# Shaping an antibody against a cyclophilin-like protein

The target is a cyclophilin TM1367-like domain-containing protein from Halobacteria, or one domain of it: MSDLRVTVADRDLEAEWTDDAPETRAALEAALPVAGEATRWGDELYFDLELDAPLENAREAVPEGAIAYWPAGGKLCLFWGPTPASEDGEPRAAAPVTVVGRVTDTEPLDELDGEARVRLENDRQ

The starting binder is an antibody Fv: VH: EVQLVESGGGLVKPGGSLRLSCAASGFTVSSNHMHWVRQTPEKRLEWVATISPGLGATYFPDSVKGRFTISRDNAKNSLYLQMNSLRAEDTAVYYCARAVRLSEDTPLKVIDVWGQGTTVTVSS VL: DIVMTQTPLSLSVTPGQPASISCKSSQRVLEYFGYILLNWYLQKPGQSPQLLIYYASNRASGVPDRFSGSGSGTDFTLKISRVEAEDVGVYYCMQQDNYFYTFGGGTKVEIK

The predicted pose of the binder on its target:
Amino acid sequence: MSDLRVTVADRDLEAEWTDDAPETRAALEAALPVAGEATRWGDELYFDLELDAPLENAREAVPEGAIAYWPAGGKLCLFWGPTPASEDGEPRAAAPVTVVGRVTDTEPLDELDGEARVRLENDRQ
Amino acid sequence: EVQLVESGGGLVKPGGSLRLSCAASGFTVSSNHMHWVRQTPEKRLEWVATISPGLGATYFPDSVKGRFTISRDNAKNSLYLQMNSLRAEDTAVYYCARAVRLSEDTPLKVIDVWGQGTTVTVSS
Amino acid sequence: DIVMTQTPLSLSVTPGQPASISCKSSQRVLEYFGYILLNWYLQKPGQSPQLLIYYASNRASGVPDRFSGSGSGTDFTLKISRVEAEDVGVYYCMQQDNYFYTFGGGTKVEIK
């Protein structure tokens, strides 16, 4: 049983919350379910989402599977590999982002081609 | 000082092969997105290959995919373009290029540094 | 496939007069974290291309303030407020979509 279900196109992925972004987690969890037509940038998908949340322990280089929020532009982001912003092949955003969760197994995303619809929902109902 | 110096151009018959080299100095090739861009006799610019840092994923437009490969040699700090099954439309000046972070405030790398080019002519 | 169309194909300009170059994309140019991924390059005679404008409107280091870029979506413009002899060359727009780059066909600027 995971904290979150993340659906990318026709793929269902399990994800868990982090402990170090409590305000962003609270805002996102209260907004669930969320979905959008996501734009592709390397091994990243992102879509518009307005949350009332600050930057929290924000960083540009993020772990594989990161679910992250960029407050200034209102974007929810999912990373699973390098982006054109990467410096050494690591997942990397173009600005500091708040990592709020993490997809536990990103392998199903390795074959993903282009843009996709992304949906996040509570999986602990 | 950042420099890129291309070599290996020349005259080749259709169907032939040619390997271009790009010697880099002042930065580490494997830590950067590196590119090949060609300029046709009509002065059109066409991107033809990218190799990403780290694991070195490669990307090509359909016009050269399957015929061209891009690689690097980290010990020699050099970038290569292997061109196979050459066609007349591959005739161009080939530039090696690096994407750079232009300042501390610019978060993405932009293609800014170009070599002087090496000429490839594909003709019977 | 993305097509970048520049107009005019050539300009002949009296020194000191303004010039304007249009670049139109067949698709919206990507904006990533607020950065519009459209750049302008100048290739002077006998030289390699050099970066002039990045992210649609930012001048590269050493580029005079008589150069300015603007636009969003599919329509972009490069302006030279007063053309000088050193501005002669071919101007190219370029868009970036992930790892893929597309150049415009070029606009040749000459002095009248």

The site includes strand residues Trp41, Glu44, Tyr46 and Trp70, and loop stretches Pro82–Gly89 and Ala93–Ala95. Binder residues carry H: (heavy) or L: (light) and are numbered sequentially along each chain; target residues have no prefix. All structures and binding outcomes are computed, not measured. Each trial modifies the reference, the best design so far.

## Trial 1

L:Asn98 touches Trp41 and hydrogen-bonds to the Arg40 and Gly42 backbone. Should tryptophan in place of L:Asn98 make binding worse?

Yes, far worse by prediction. No reliable pose emerges; the bulky ring probably cannot reproduce the small amide's hydrogen bonds.

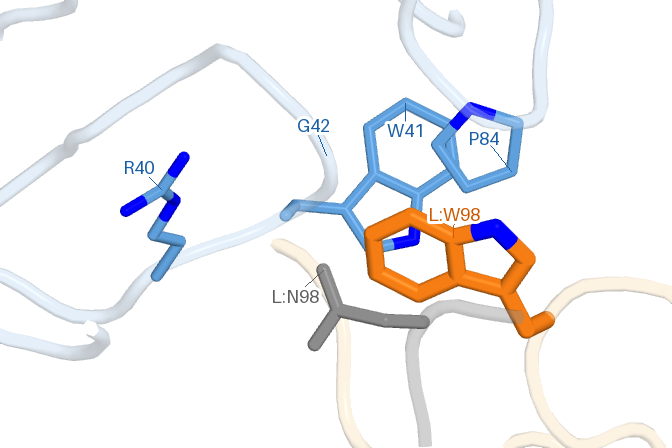
Tryptophan (orange) replaces L:Asn98 (gray) near target residues Arg40, Trp41 and Gly42 (blue). In every panel, a dashed line is a polar contact in that particular model; some don't hold up in repeat predictions, and the text doesn't count them.

## Trial 2

H:Leu108 touches Ala94, and L:Phe33 rests against Trp70, Cys77, Ala95 and Val97. Do valine in place of H:Leu108 and methionine in place of L:Phe33 tighten binding?

No, predicted binding is about as tight, and neither is kept. Valine meets Trp41, while methionine touches Trp70 and Ala93–Ala95, apparently trading one set of nonpolar contacts for another.

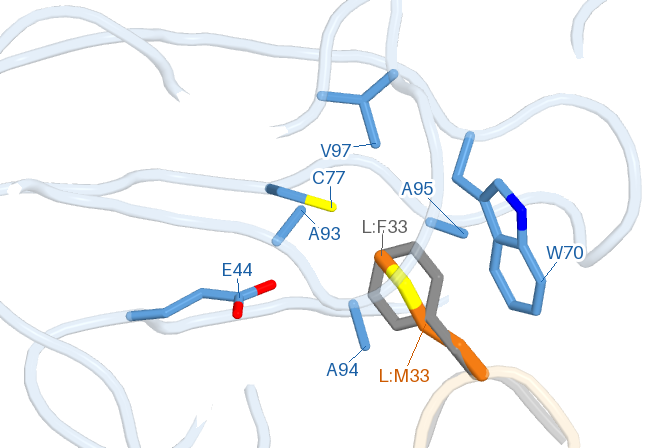
Methionine replaces L:Phe33 near Trp70 and Ala95.

## Trial 3

H:Pro107 touches Ala94, and L:Tyr99 lies against Thr83 and Pro84. With valine in place of each, would binding remain the same?

No, it is predicted to fall sharply, leaving the pose uncertain. Valine may be too short to substitute for tyrosine, though either replacement could be responsible.

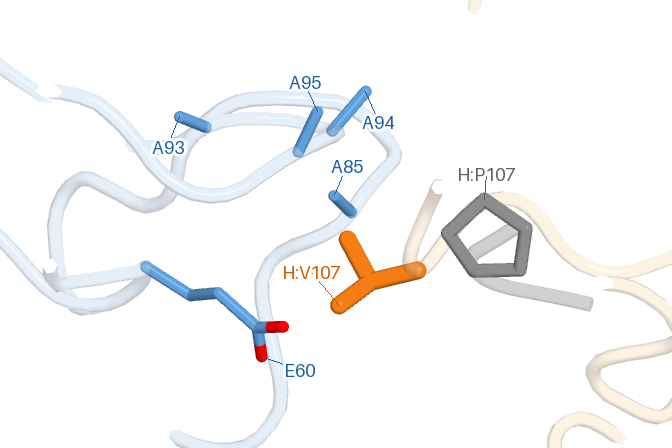
Valine replaces H:Pro107 near Ala93 and Ala94.

## Trial 4

L:Phe33 occupies the Trp70 patch, and L:Asn98 bonds to the backbone flanking Trp41. Should tyrosine in place of L:Phe33 and leucine in place of L:Asn98 weaken binding?

Yes, modelled binding is far worse, without a dependable pose. Leucine's side chain cannot hydrogen-bond, and tyrosine brings a hydroxyl to a largely nonpolar patch; either could hurt.

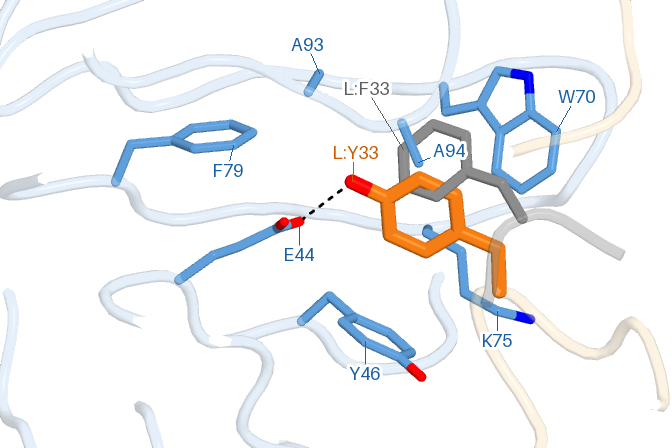
Tyrosine replaces L:Phe33 near Tyr46 and Trp70.

## Trial 5

Does tryptophan in place of L:Phe33, the ring against Trp70, Cys77, Ala95 and Val97, give tighter binding on its own?

No, expected binding is much weaker, and the binder cannot be placed reliably. Since phenylalanine and flexible methionine both fit, the double ring is probably too bulky.

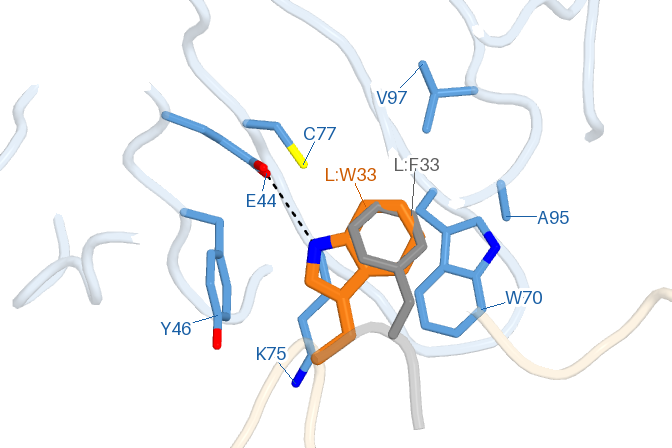
Tryptophan replaces L:Phe33 near Trp70, Cys77 and Val97.

## Trial 6

H:His33 touches Pro84, and L:Leu37 touches Trp41. With phenylalanine in place of H:His33 and glycine in place of L:Leu37, would binding hold steady?

No, it drops steeply in the prediction, with no trustworthy pose. Glycine removes a packing side chain and may loosen its loop, but this trial cannot separate the replacements.

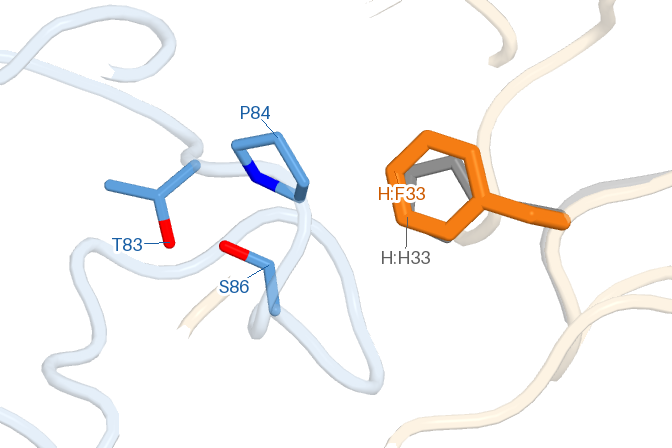
Phenylalanine replaces H:His33 near Pro84, overlaid on the reference pose.

## Trial 7

H:Pro107 rests on Ala94, and L:Leu37 on Trp41. Should serine in place of H:Pro107 and phenylalanine in place of L:Leu37 worsen binding?

No, binding is predicted to improve, and this becomes the reference. Serine hydrogen-bonds to the Ala93 backbone, and its own backbone bonds to that of Ala94. Phenylalanine still meets Trp41. H:Thr106 and H:Lys109 gain bonds to the target backbone, while some light-chain contacts disappear. Proline lacks serine's backbone NH and hydroxyl, which may explain the gain, though neither replacement is tested alone.

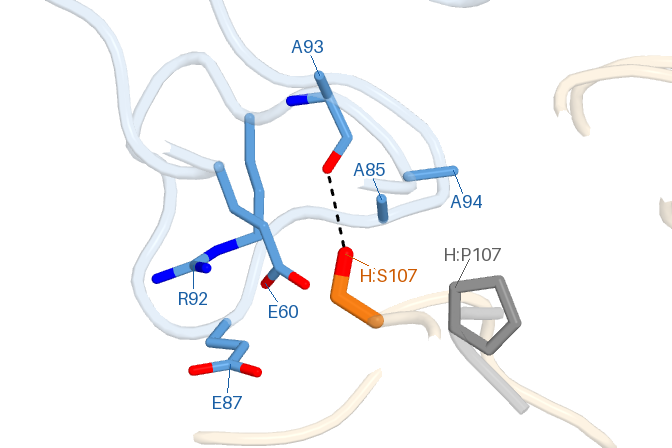
Serine replaces H:Pro107 near Ala93 and Ala94.

## Trial 8

L:Tyr32 touches Trp41 and Tyr46 and hydrogen-bonds to Glu44; L:Tyr99 touches Gly42 and Pro84 and bonds to the Thr83 backbone. Do phenylalanine in place of L:Tyr32 and threonine in place of L:Tyr99 tighten binding?

No, computed binding is far weaker, and the pose is unresolved. Losing the hydroxyl facing Glu44, the ring against Pro84, or both may be the cause.

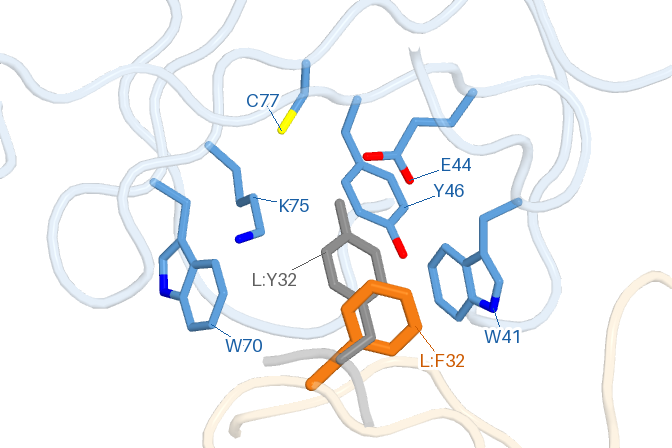
Phenylalanine replaces L:Tyr32 near Trp41 and Glu44, overlaid on the reference pose.

## Trial 9

H:Ser52 makes no lasting target contact, and L:Phe37 touches Trp41. With threonine in place of H:Ser52 and leucine in place of L:Phe37, would binding stay the same?

No, predicted binding increases, and both are carried forward. Threonine also makes no lasting contact. The restored leucine touches Trp41, while L:Leu30 regains Trp41 and L:Tyr32 regains Ala94. Leucine may leave its neighbours more room, or threonine may help indirectly.

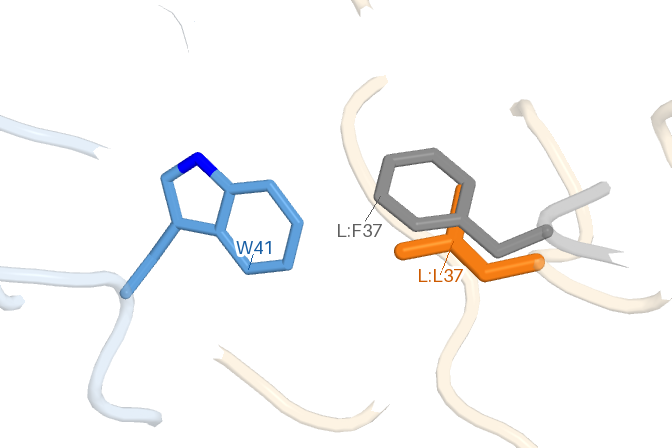
Leucine replaces L:Phe37 beside Trp41.

## Trial 10

H:His33 touches Pro84 and bonds to its backbone; H:Gly54 grazes Asp88. Should phenylalanine in place of H:His33 and serine in place of H:Gly54 weaken binding?

No, the prediction roughly matches the reference, which stays. Phenylalanine keeps the packing but loses the hydrogen bond, while serine gains one to Asp88, perhaps compensating. Phenylalanine's acceptability here points to glycine as the likelier problem in trial 6.

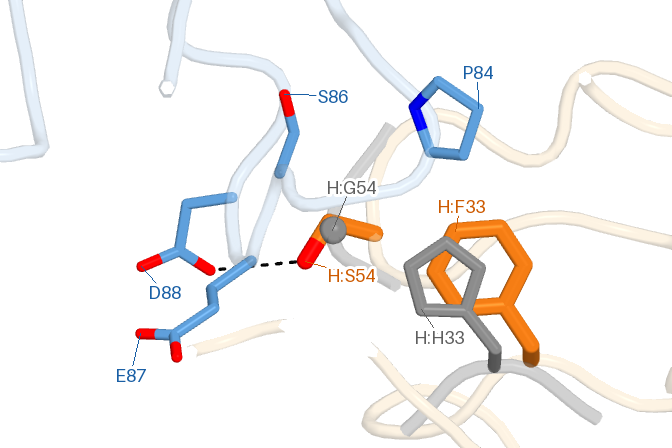
Phenylalanine replaces H:His33 and serine replaces H:Gly54 near Pro84 and Asp88.

## Trial 11

H:Gly54 skims Asp88, and H:Arg101 forms a salt bridge with Glu60. Do tyrosine in place of H:Gly54 and histidine in place of H:Arg101 strengthen binding?

No, it is modelled as much weaker. Tyrosine lies against Glu87 and Asp88, but histidine has no stable contact. Losing a positive charge beside this acidic surface is a plausible cause, although tyrosine may contribute.

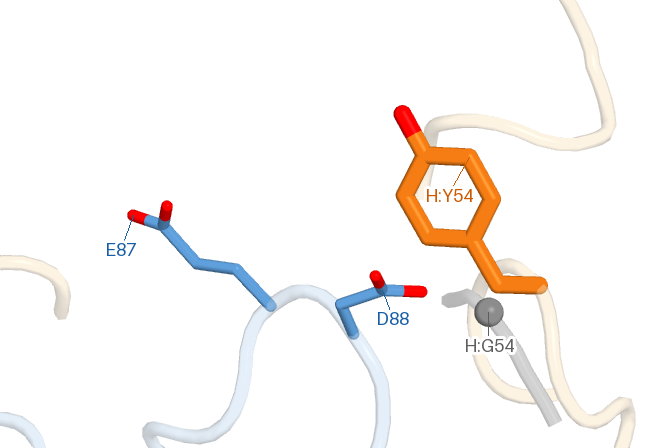
Tyrosine replaces H:Gly54 near Glu87 and Asp88.

## Trial 12

H:Leu55 rests against Gly89. If valine in place of H:Leu55 were the only difference, would binding remain the same?

Yes, about the same by prediction, and leucine stays. The shorter valine hardly reaches Gly89, suggesting that this contact contributes little.

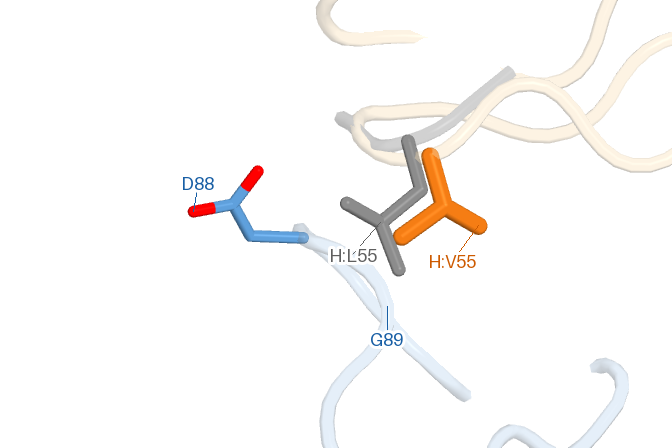
Valine replaces H:Leu55 near Asp88 and Gly89.

## Trial 13

H:Ser107 hydrogen-bonds to the Ala93 and Ala94 backbone. Should methionine in place of H:Ser107 make binding worse?

Yes, it is predicted to be worse than the reference. Methionine keeps the backbone bond with Ala94 and touches Glu60, Glu87 and Arg92, but the Ala93 bond and the salt bridge from H:Arg101 to Glu60 vanish. A long nonpolar side chain probably suits these charged surroundings poorly.

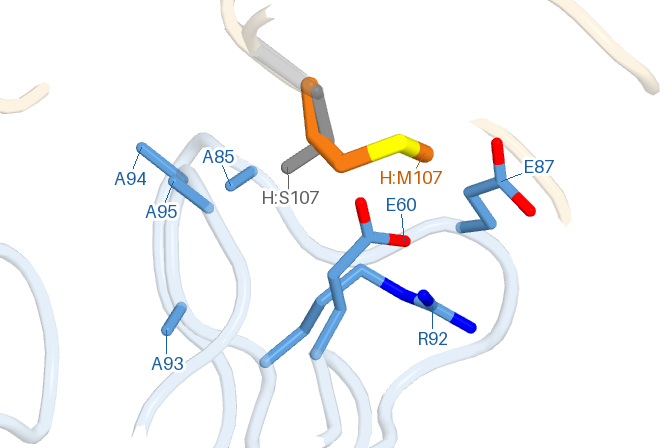
Methionine replaces H:Ser107 near Glu60, Glu87 and Arg92.

## Trial 14

H:Arg101 pairs with Glu60; L:Asn98 touches Trp41 and bonds to the Gly42 backbone. Do methionine in place of H:Arg101 and tryptophan in place of L:Asn98 tighten binding?

No, expected binding is far weaker, with no convincing pose. This tryptophan was damaging alone in trial 1, so the cost of losing arginine remains unclear.

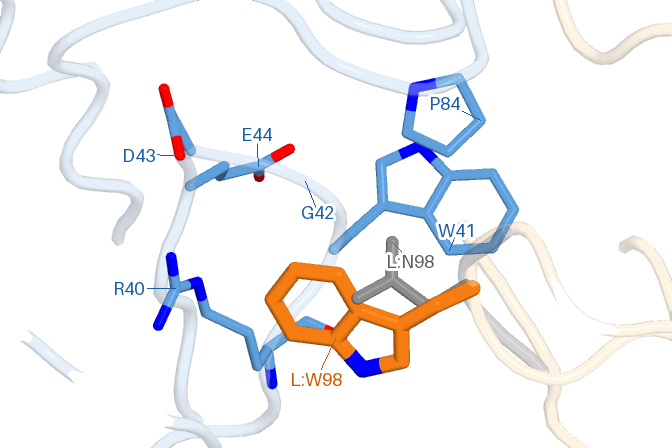
Tryptophan replaces L:Asn98 near Trp41 and Gly42, overlaid on the reference pose.

## Trial 15

H:His33 bonds to the Pro84 backbone, and H:Thr106 to the Ala94 backbone. With tyrosine in place of H:His33 and serine in place of H:Thr106, would binding be unchanged?

No, computed binding increases, making this the reference. Tyrosine lies against Pro84 and Ser86 and hydrogen-bonds to the backbone of Thr83, Pro84 and Ser86; serine only brushes Ala94. L:Asn98 regains its Arg40 bond. The contacts suggest tyrosine drives the gain, but its effect is not isolated.

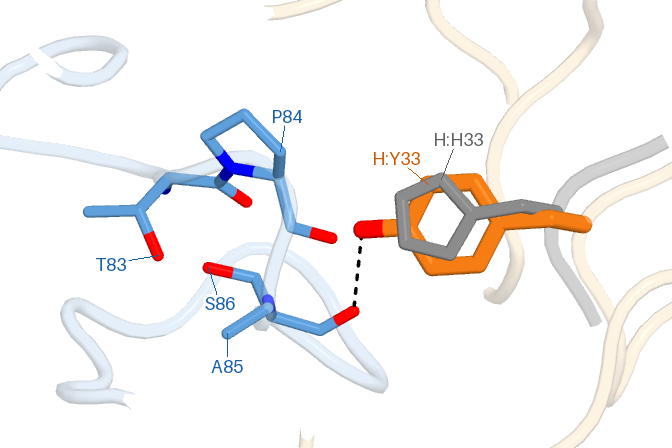
Tyrosine replaces H:His33 near Thr83, Pro84 and Ser86.

## Trial 16

H:Tyr33 bonds along the Thr83–Ser86 backbone. Should tryptophan in place of H:Tyr33 weaken binding?

Yes, modelled binding is worse. Tryptophan retains the Pro84 packing and Ser86 bond but loses the bonds to Thr83 and Pro84. Other hydrogen bonds disappear too, and H:Arg101 pairs with Glu87 while approaching the like-charged Arg92. The larger ring, lacking a hydroxyl, probably fits this loop less well.

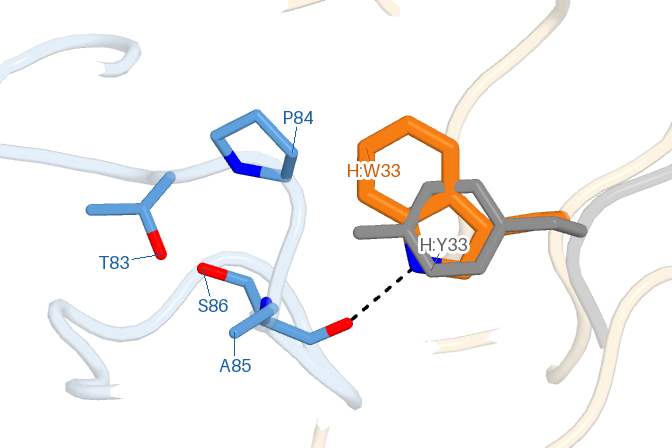
Tryptophan replaces H:Tyr33 near Pro84 and Ser86.

## Trial 17

H:Ser106 scarcely reaches Ala94. Does isoleucine in place of H:Ser106 give tighter binding?

Yes, tighter by prediction, and it is kept. Isoleucine settles against Ala94, plausibly because its nonpolar branches suit alanine's methyl group. Hydrogen bonds appear from H:Leu55 to Asp88, H:Ser107 to Glu60 and L:Tyr32 to Ala94, while others to Ala85, Ser86 and Ala93 are lost.

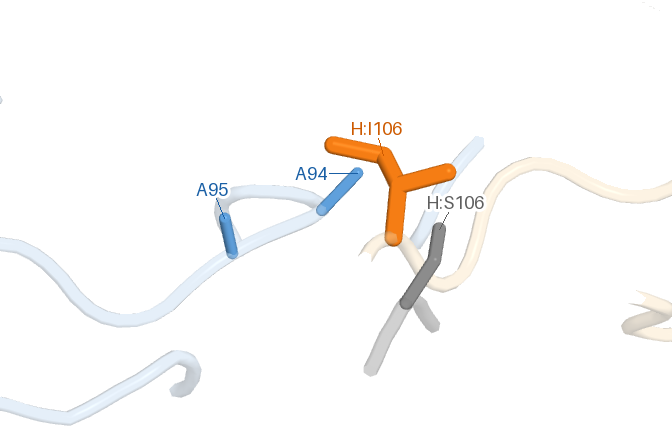
Isoleucine replaces H:Ser106 near Ala94 and Ala95.

## What this target wants

The best design overall comes from trial 17: VH: EVQLVESGGGLVKPGGSLRLSCAASGFTVSSNYMHWVRQTPEKRLEWVATITPGLGATYFPDSVKGRFTISRDNAKNSLYLQMNSLRAEDTAVYYCARAVRLSEDISLKVIDVWGQGTTVTVSS VL: DIVMTQTPLSLSVTPGQPASISCKSSQRVLEYFGYILLNWYLQKPGQSPQLLIYYASNRASGVPDRFSGSGSGTDFTLKISRVEAEDVGVYYCMQQDNYFYTFGGGTKVEIK

It is predicted to bind far better than the start, with a confidently modelled interface. It carries H:Tyr33, H:Thr52, H:Ile106 and H:Ser107, with the original light chain.

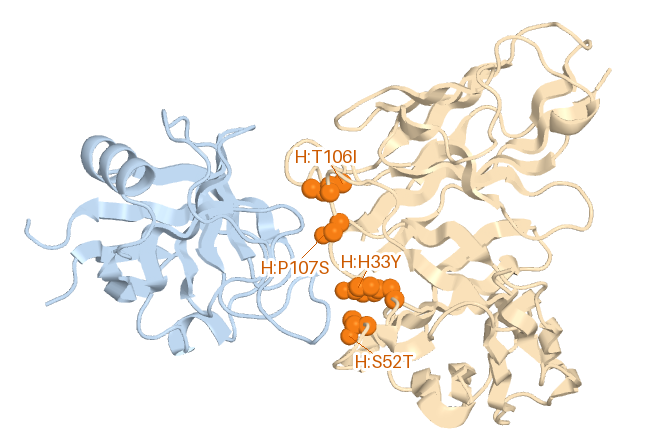
The final complex shows the target in pale blue, the binder in pale orange and the changed side chains as orange spheres.

On the light chain, the predictions favor a small amide at L:Asn98 for the backbone around Trp41, and a moderately sized nonpolar group at L:Phe33 for the Trp70 patch. L:Tyr32 and L:Tyr99 combine ring packing with hydrogen bonds, though neither is tested alone.

On the heavy chain, they favor a hydroxyl-bearing ring at H:Tyr33 against Pro84, and nonpolar H:Ile106 beside small, polar H:Ser107 at Ala94. H:Leu55 tolerates shortening to valine, and contacts do not explain any role for H:Thr52.

The predictions argue against tryptophan at L:33, L:98 or H:33, and methionine at H:107. Less certainly, because the evidence comes from paired replacements, they also disfavor glycine at L:37, short side chains at L:99 and removing the charge of H:Arg101.